Student: The target is bacterial 5-hydroxyisourate hydrolase: MNAITTHVLDTAAGRPAAGVPVTLEARDDAGVWREVGRGTTDEDGRLRELLPPAFALRGGAYRLTFDVAAYFSAQGTEGFYTEVFISFVVRDAGAHYHVPLLLSPYGYSTYRGS

The starting antibody Fv, numbered sequentially along each chain, is: VH: QVQLVQSGAEVKKPGASVKVSCKASGYTFTDYLLHWVRQAPGQGLEWMGWILPEDEHANFAQIFQGRVTLTRDTSISTAYMDLNRLKSDDTAVYYCARFVKPDDSDDPDRRHVWGAGTTVTVSS VL: DIQMTQSPSSLSASVGDRVTITCQASQDVQKYLNWYQQQPGKAPKLLIYDATNLQTGVPSRFSGSGSGTDFTFTISSLQPEDIGTYYCQQRILGRTFGGGTKLEIK

Co-folded model of the target and the binder:
């Protein structure tokens, strides 16, 4: 139901990445990033409520920040990344945007999912 | 119990294609990568690629890029591997597998699962 | 793709012998390296995960060591039931296997 969603999968472990801290920011009219939501991935690697209820999605630039260092530290694993930043554009404010993160210690990929 | 059930043996001619199915049960099909591995007679294990069944996002070993297609039908928890332009050296047993890092628990979701394999024979 | 070079490709040893198999990765895989045993007609069985950890239910005569690019698998005292083919596998990027080591009993 959120307009912006994510799913984090740990591809080296082969399962959902639980406990990944995530923040979502929107770029305001002055070009400044403002936090609009945050959370931590659940046992399924998902965030149920990243955005506040009744958040009115606007067109413009958004950025997801994944604290992957916190995740790998909790796993006892050395990772290459501190954070992963994924910036994207919302052009249709009525659409849904799913932005998955496929994560490993030395690599990641992201794409617009469904 | 976590289980992967594969389709039956196939005999094909060179130049044809084959589609092998893998039906998953006992876990959330859409949340785990499903891998494909083959083994030619008398040869080693060869990783082919994986699919994320949630959205069909996939990754392939370089030698299979362009010849293999990985798909799924989430309504029946089934993944498919399609290999085209078959050659005689594609004769192998094809496995689907879910690879998960183990831990000390008895949780079946923390264990590797292999299908029983599907023999594909390519001969003229 | 990460290539895994496994040595030797075959090995013949007597019951009670110490057996050593090596595996080299084409790039750093940290400790993300598994060892499998495959007996004829069966799916591979995981023996060692993350280079050094013994899977539950696997006899203690099996062990692994190494990190980065160079890994070693050891059977401290070979038993008749250890016959089969052994594979290393990296899990940091995809799941590529070594070429295998076929172990036979003299």
């Amino acid at each position: 139901m959120n307009a912006i969603t994510t799913h984090v999968l740990d591809t080296a472990a082969g399962r959902p990445a639980a406990g990944v801290p995530v923040t979502l920011e929107a770029r305001d009219d002055a070009g400044v990033w403002r936090e609009v939501g945050r959370g931590t991935t659940d046992e399924d690697g998902r965030l149920r409520e990243l955005l506040p209820p009744a958040f009115a999605l606007r067109g413009g630039a958004y950025r997801l920040t994944f604290d992957v260092a916190a995740y790998f530290s909790a796993q006892g694993t050395e990772g290459f990344y501190t954070e992963v930043f994924i910036s994207f554009v919302v052009r249709d404010a009525g659409a849904h945007y799913h932005v998955p993160l496929l994560l490993s210690p030395y690599g990641y990929s992201t794409y617009r999912g469904s | 119990q976590v289980q992967l059930v594969q389709s039956g043996a196939e005999v094909k001619k060179p130049g044809a294609s084959v589609k092998v199915s893998c039906k998953a049960s006992g876990y959330t099909f859409t949340d785990y990568l499903l891998h494909w591995v083959r083994q030619a007679p008398g040869q080693g294990l060869e990783w082919m690629g994986w699919i994320l069944p949630e959205d069909e996002h996939a990754n392939f070993a370089q030698i299979f890029q362009g010849r293999v297609t990985l798909t799924r039908d989430t309504s029946i928890s089934t993944a498919y591997m399609d290999l085209n332009r078959l050659k005689s050296d594609d004769t192998a047993v094809y496995y689907c597998a879910r690879f998960v890092k183990p831990d000390d628990s008895d949780d079946p979701d923390r264990r590797h699962v292999w299908g029983a394999g599907t023999t594909v024979t390519v001969s003229s | 793709d990460i290539q895994m070079t496994q040595s030797p490709s075959s090995l013949s040893a007597s019951v009670g012998d110490r057996v050593t198999i090596t595996c080299q990765a084409s790039q750093d895989v940290q400790k993300y390296l598994n060892w499998y045993q495959q007996q004829p007609g069966k799916a591979p069985k995981l023996l060692i995960y993350d280079a050094t950890n013994l899977q539950t239910g696997v006899p203690s005569r099996f062990s692994g060591s190494g990190s980065g690019t160079d890994f070693t698998f050891t059977i401290s005292s070979l038993q008749p039931e250890d016959i089969g083919t052994y594979y290393c596998q990296q899990r940091i990027l995809g799941r590529t296997f070594g070429g295998g080591t076929k172990l036979e009993i003299k």

Tutor: Nothing here is measured in a lab; structures and outcomes alike are computed predictions.

Student: The first round pairs heavy-chain mutations H:Y32A and H:E54D. In CDR-H1, H:Tyr32 rests against target Arg15 and Pro16. In CDR-H2, H:Glu54 hydrogen-bonds to target His7 and His98 and forms a salt bridge with Arg46. True or false: predicted binding weakens.

Tutor: True, and greatly. No reliable complex emerges. Removing a ring and shortening an acid could each break contacts, but their effects can't be separated.

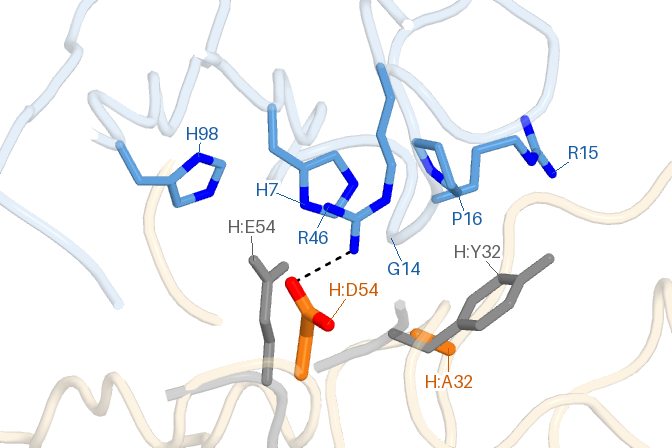
H:Y32A and H:E54D near target His7, Arg15, Pro16, Arg46 and His98, with old side chains gray, new ones orange and target residues blue. In every panel, a dashed line is a polar contact in that particular model; the discussion ignores those that don't recur across predictions.

Student: Light-chain L:Tyr32, in CDR-L1, touches target Ala12, Thr77 and Pro105, hydrogen-bonding to Thr77. Is L:Y32F predicted to be the better binder?

Tutor: No, predicted comparable, so the starting design stays. Phenylalanine keeps the packing on Thr77 and Pro105 but loses the hydrogen bond and Ala12, suggesting the hydroxyl is dispensable.

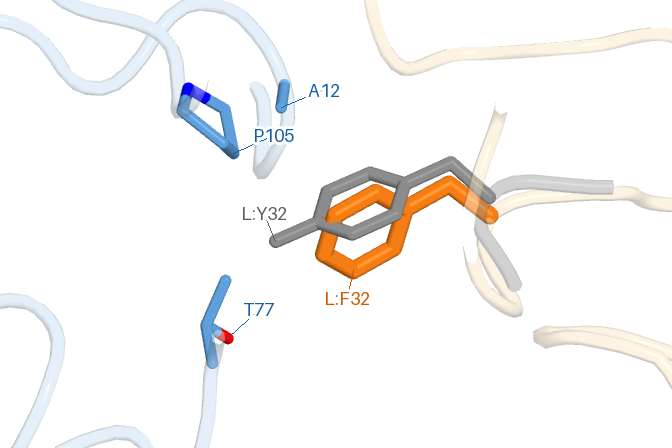
L:Y32F beside target Ala12, Thr77 and Pro105.

Student: H:Leu33, in CDR-H1, contacts target Leu9 and Thr11, while L:Ile92, in CDR-L3, contacts Pro105 and Tyr106. Is H:L33A with L:I92F expected to enhance or reduce affinity?

Tutor: Expected to reduce it sharply. The antibody docks differently, with H:Ala33 on target Asp29 and L:Phe92 on Val36. Shrinking one hydrophobic side chain while enlarging another may spoil the original fit.

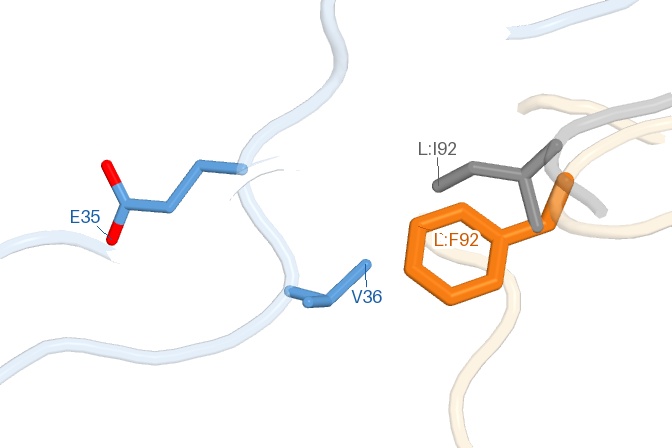
L:I92F near target Glu35 and Val36, with the old binder laid onto the new pose.

Student: H:His57, in CDR-H2, lies against target Leu102 and Tyr111. Would H:H57K be predicted to loosen the grip?

Tutor: No, the modelled grip tightens, making this the current lead. Lysine touches only Tyr111, and L:Asp28 now sits near the like-charged target Glu78. A flexible chain may suit the tyrosine ring, but these contacts don't explain the gain.

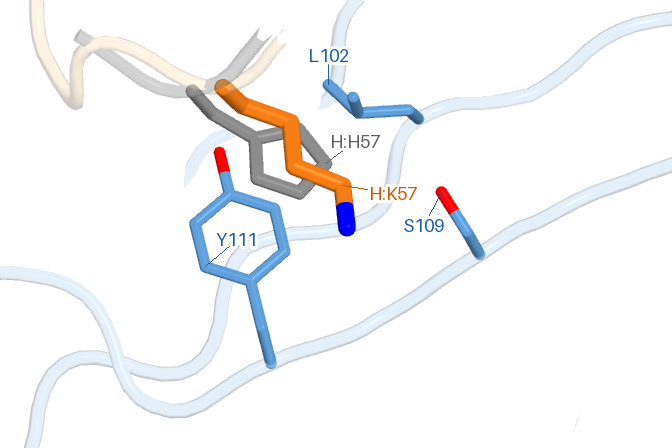
H:H57K beside target Leu102, Ser109 and Tyr111.

Student: That L:Asp28, in CDR-L1, also hydrogen-bonds to target Tyr106. How would you classify L:D28K: predicted enhancing, reducing or neutral?

Tutor: Neutral in the prediction, so it isn't kept. Lysine makes no lasting contact, and L:Gln30 stops packing against Tyr106. Relief from repulsion may offset those losses.

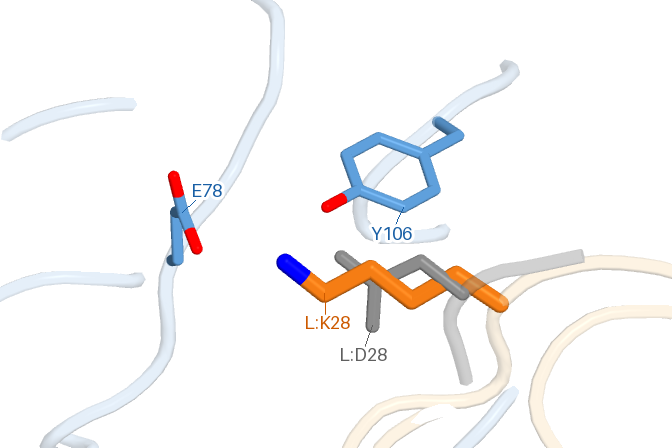
L:D28K near target Glu78 and Tyr106.

Student: Next come H:K101R and L:R95Y. In CDR-H3, H:Lys101 touches target Ala13 and makes backbone hydrogen bonds with Ala13 and Arg15. In CDR-L3, L:Arg95 hydrogen-bonds to the backbone of target Thr11 and Ala12. Does the pair undermine the current lead's predicted binding?

Tutor: No, it builds on it, and both mutations are carried forward. Those bonds survive, and L:Tyr95 adds packing on Thr11 and Ala12, though H:Arg101 brings positive charge near Arg15. Elsewhere, H:Trp50 reaches Thr11, H:Lys57 reaches Leu102 and H:Asp103 forms a salt bridge with Arg15, while L:Gln30 loses its packing on Tyr106. A snugger fit around this target loop may be responsible, but neither mutation can be credited alone.

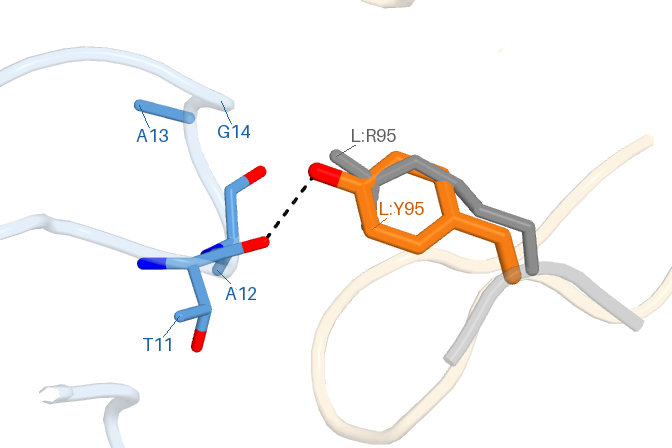
L:R95Y beside target Thr11, Ala12, Ala13 and Gly14.

Student: H:Lys57 now touches target Leu102 and Tyr111. True or false: H:K57R is predicted to bind less tightly than the current lead.

Tutor: False; predicted binding is roughly equal, and lysine stays. Arginine keeps only the Tyr111 contact, so either long, positive side chain seems adequate.

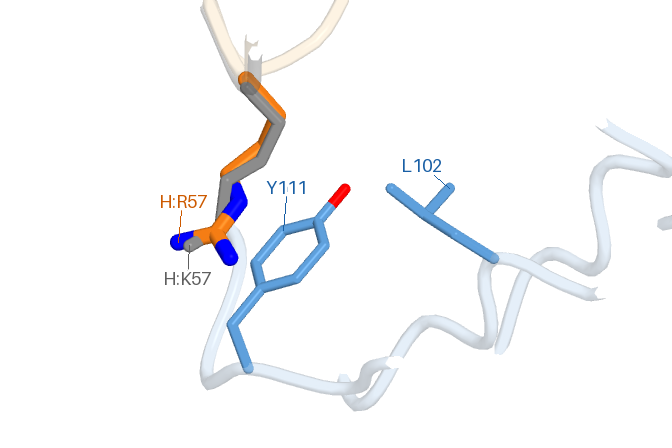
H:K57R beside target Leu102 and Tyr111.

Student: In the current lead, H:Leu33 touches target Leu9, Thr11 and Gly14, and L:Ile92 still meets Pro105 and Tyr106. Is H:L33I with L:I92F predicted to bind better?

Tutor: No, predicted far worse. H:Ile33 retains only Gly14, L:Phe92 only Tyr106, and L:Asp28 loses its hydrogen bond to Tyr106. Both positions stay hydrophobic, so the trouble is probably shape, at either or both.

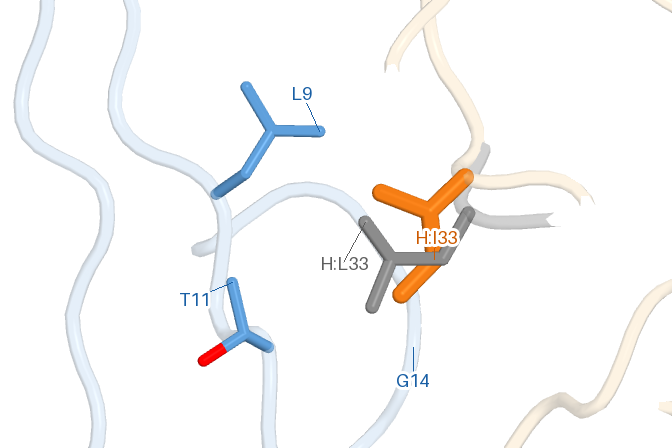
H:L33I beside target Leu9, Thr11 and Gly14.

Student: Is H:L33P alone, replacing that same leucine, expected to enhance or reduce affinity?

Tutor: Expected to reduce it greatly. Proline touches only target Leu9. The H:Arg110 salt bridge to Glu43 and the L:Asp28 bond to Tyr106 disappear, although L:Gln30 regains packing on Tyr106. Proline probably lacks the reach and may distort the backbone.

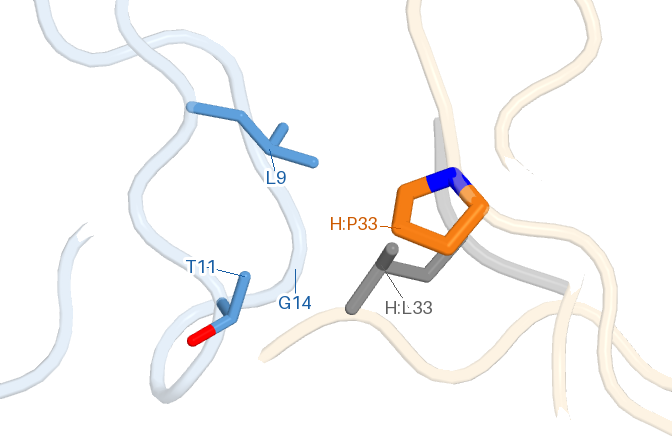
H:L33P beside target Leu9, Thr11 and Gly14.

Student: H:L33Q replaces the leucine again, alongside L:Q27Y at a CDR-L1 position with no consistent target contact. Would the predicted grip loosen?

Tutor: Yes, severely, with no trustworthy pose. A polar amide against hydrophobic Leu9 is the likelier cause, though L:Q27Y can't be excluded.

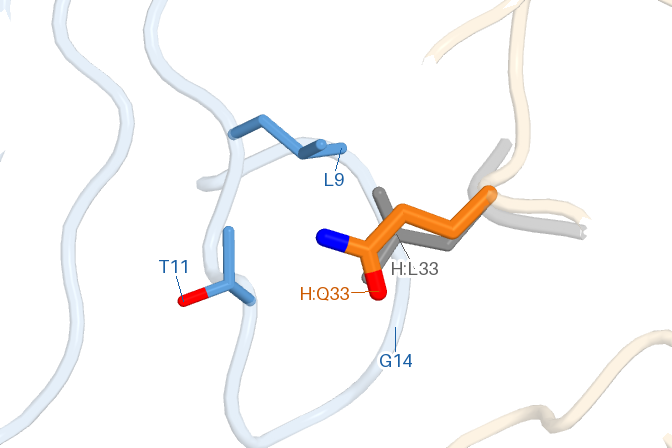
H:L33Q near target Leu9, Thr11 and Gly14, with the variant laid onto the earlier design's pose.

Student: H:Asp103, in CDR-H3, has its salt bridge with target Arg15. L:Gln30, in CDR-L1, touches target Glu78 and hydrogen-bonds to its backbone and to Tyr106. How does the prediction classify H:D103W with L:Q30H?

Tutor: Strongly affinity-reducing, as modelled. Tryptophan merely leans on Arg15, and histidine on Tyr106. H:Trp50 also loses Thr11, and H:Arg110 its packing on Arg15. The rings apparently can't replace the polar bonds, though either mutation could dominate.

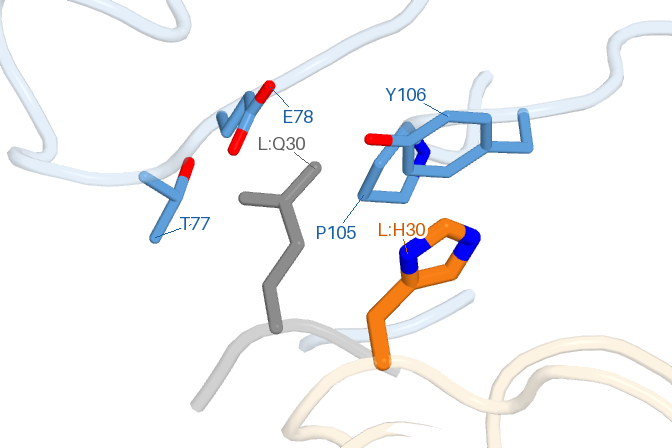
L:Q30H beside target Thr77, Glu78, Pro105 and Tyr106.

Student: H:Lys57 contacts target Leu102 and Tyr111. H:Arg110, in CDR-H3, bridges to target Glu43 and lies against the like-charged Arg15. Does H:K57Y with H:R110F undermine predicted binding?

Tutor: No, it keeps pace, and the current lead stands. H:Tyr57 keeps both contacts and adds packing and a hydrogen bond with target Ser109. H:Phe110 rests on Arg15, shedding both repulsion and salt bridge. H:Leu52 gains Leu102, while H:Tyr32 loses Arg15. Gains and losses may cancel.

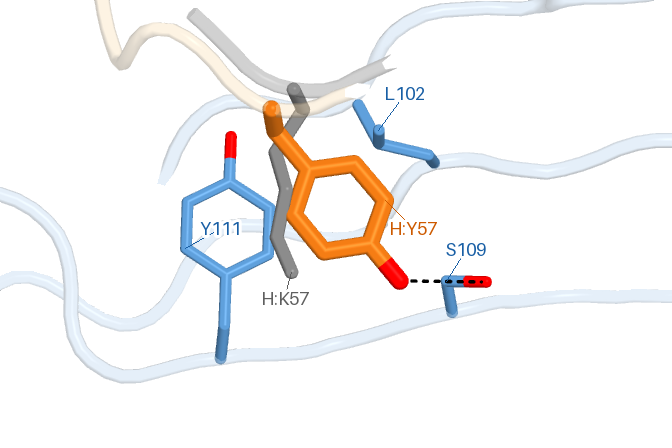
H:K57Y beside target Leu102, Ser109 and Tyr111.

Student: H:Tyr32 covers target Arg15 and Pro16, and L:Tyr95 holds Thr11 and Ala12. True or false: H:Y32R with L:Y95M is predicted to bind less tightly.

Tutor: True, by a wide margin. H:Arg32 trades packing for repulsion near Arg15, and L:Met95 has no stable contact. The H:Trp50, H:Lys57 and H:Asp103 contacts gained in round six vanish too. Both changes plausibly loosen the hold on that target loop.

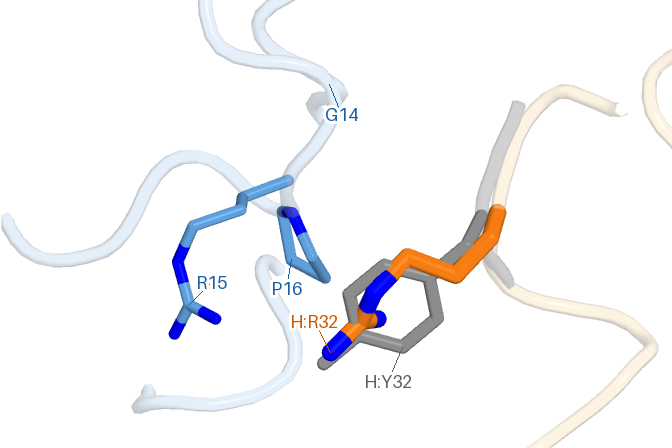
H:Y32R beside target Gly14, Arg15 and Pro16.

Student: H:L33I returns, this time with H:R110I. The leucine touches target Leu9, Thr11 and Gly14, and the arginine Arg15 and Glu43. Is this predicted to be the better binder?

Tutor: No, predicted comparable, and it isn't adopted. H:Ile33 keeps Thr11 and Gly14, while H:Ile110 makes no persistent contact, so the Glu43 bridge looks expendable. Isoleucine's being tolerated here points toward L:I92F as the problem in round eight, without proving it.

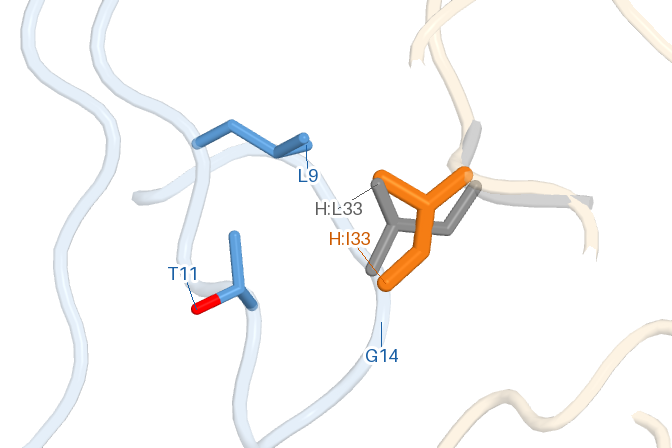
H:L33I beside target Leu9, Thr11 and Gly14.

Student: L:Leu33, in CDR-L1, has no regular contact with the target. Is L:L33F expected to enhance or reduce affinity?

Tutor: Expected to do neither, so leucine stays. Phenylalanine doesn't engage the target either, which probably explains the result.

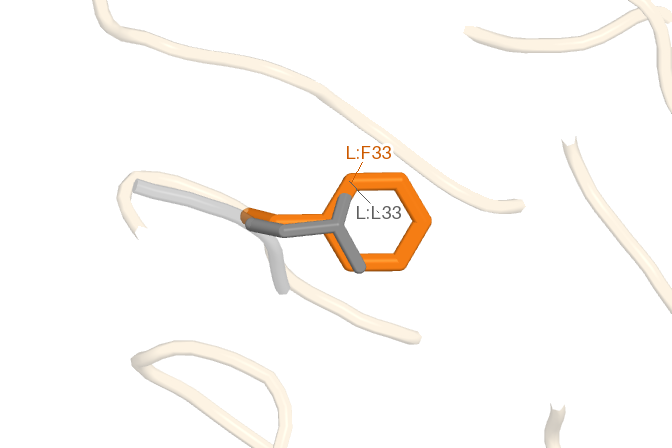
L:L33F, with no target residue close enough to draw.

Student: Which design comes out best overall?

Tutor: The one from round six, carrying H:H57K, H:K101R and L:R95Y. It is confidently modelled and predicted to bind better than the start: VH: QVQLVQSGAEVKKPGASVKVSCKASGYTFTDYLLHWVRQAPGQGLEWMGWILPEDEKANFAQIFQGRVTLTRDTSISTAYMDLNRLKSDDTAVYYCARFVRPDDSDDPDRRHVWGAGTTVTVSS VL: DIQMTQSPSSLSASVGDRVTITCQASQDVQKYLNWYQQQPGKAPKLLIYDATNLQTGVPSRFSGSGSGTDFTFTISSLQPEDIGTYYCQQRILGYTFGGGTKLEIK

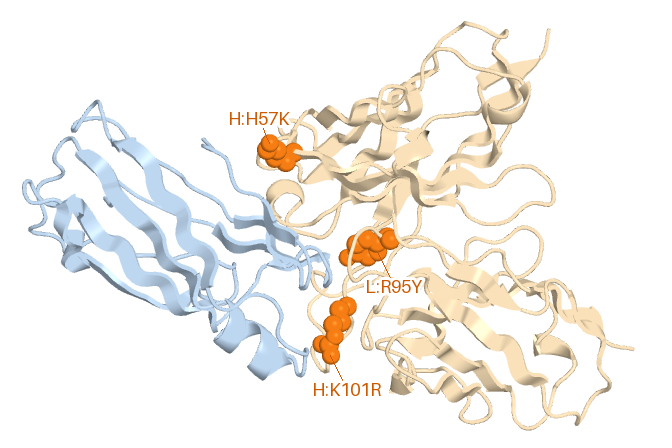
The final complex, with the target pale blue, the binder pale orange and the changed side chains as orange spheres.

Student: What does this target want from a binder?

Tutor: The predictions favor a close hold on the target stretch from Leu9 to Pro16. That means a branched hydrophobic residue at H:33, tyrosines at H:32 and L:95, backbone hydrogen bonds from H:Arg101, and an acid at H:103 facing Arg15. Around it, they favor keeping H:Glu54 by target Arg46, L:Gln30 by Glu78, and L:Ile92 on Pro105 and Tyr106, though much of this evidence comes from paired mutations.

At H:57, facing target Tyr111, lysine is favored over histidine, with arginine comparable and tyrosine apparently tolerated. L:32 accepts tyrosine or phenylalanine, and H:110, L:28 and L:33 look permissive. The clearest thing to avoid is proline at H:33. Alanine or glutamine there, phenylalanine at L:92, alanine or arginine at H:32, and rings replacing H:Asp103 and L:Gln30 all appear only in variants predicted to bind far worse.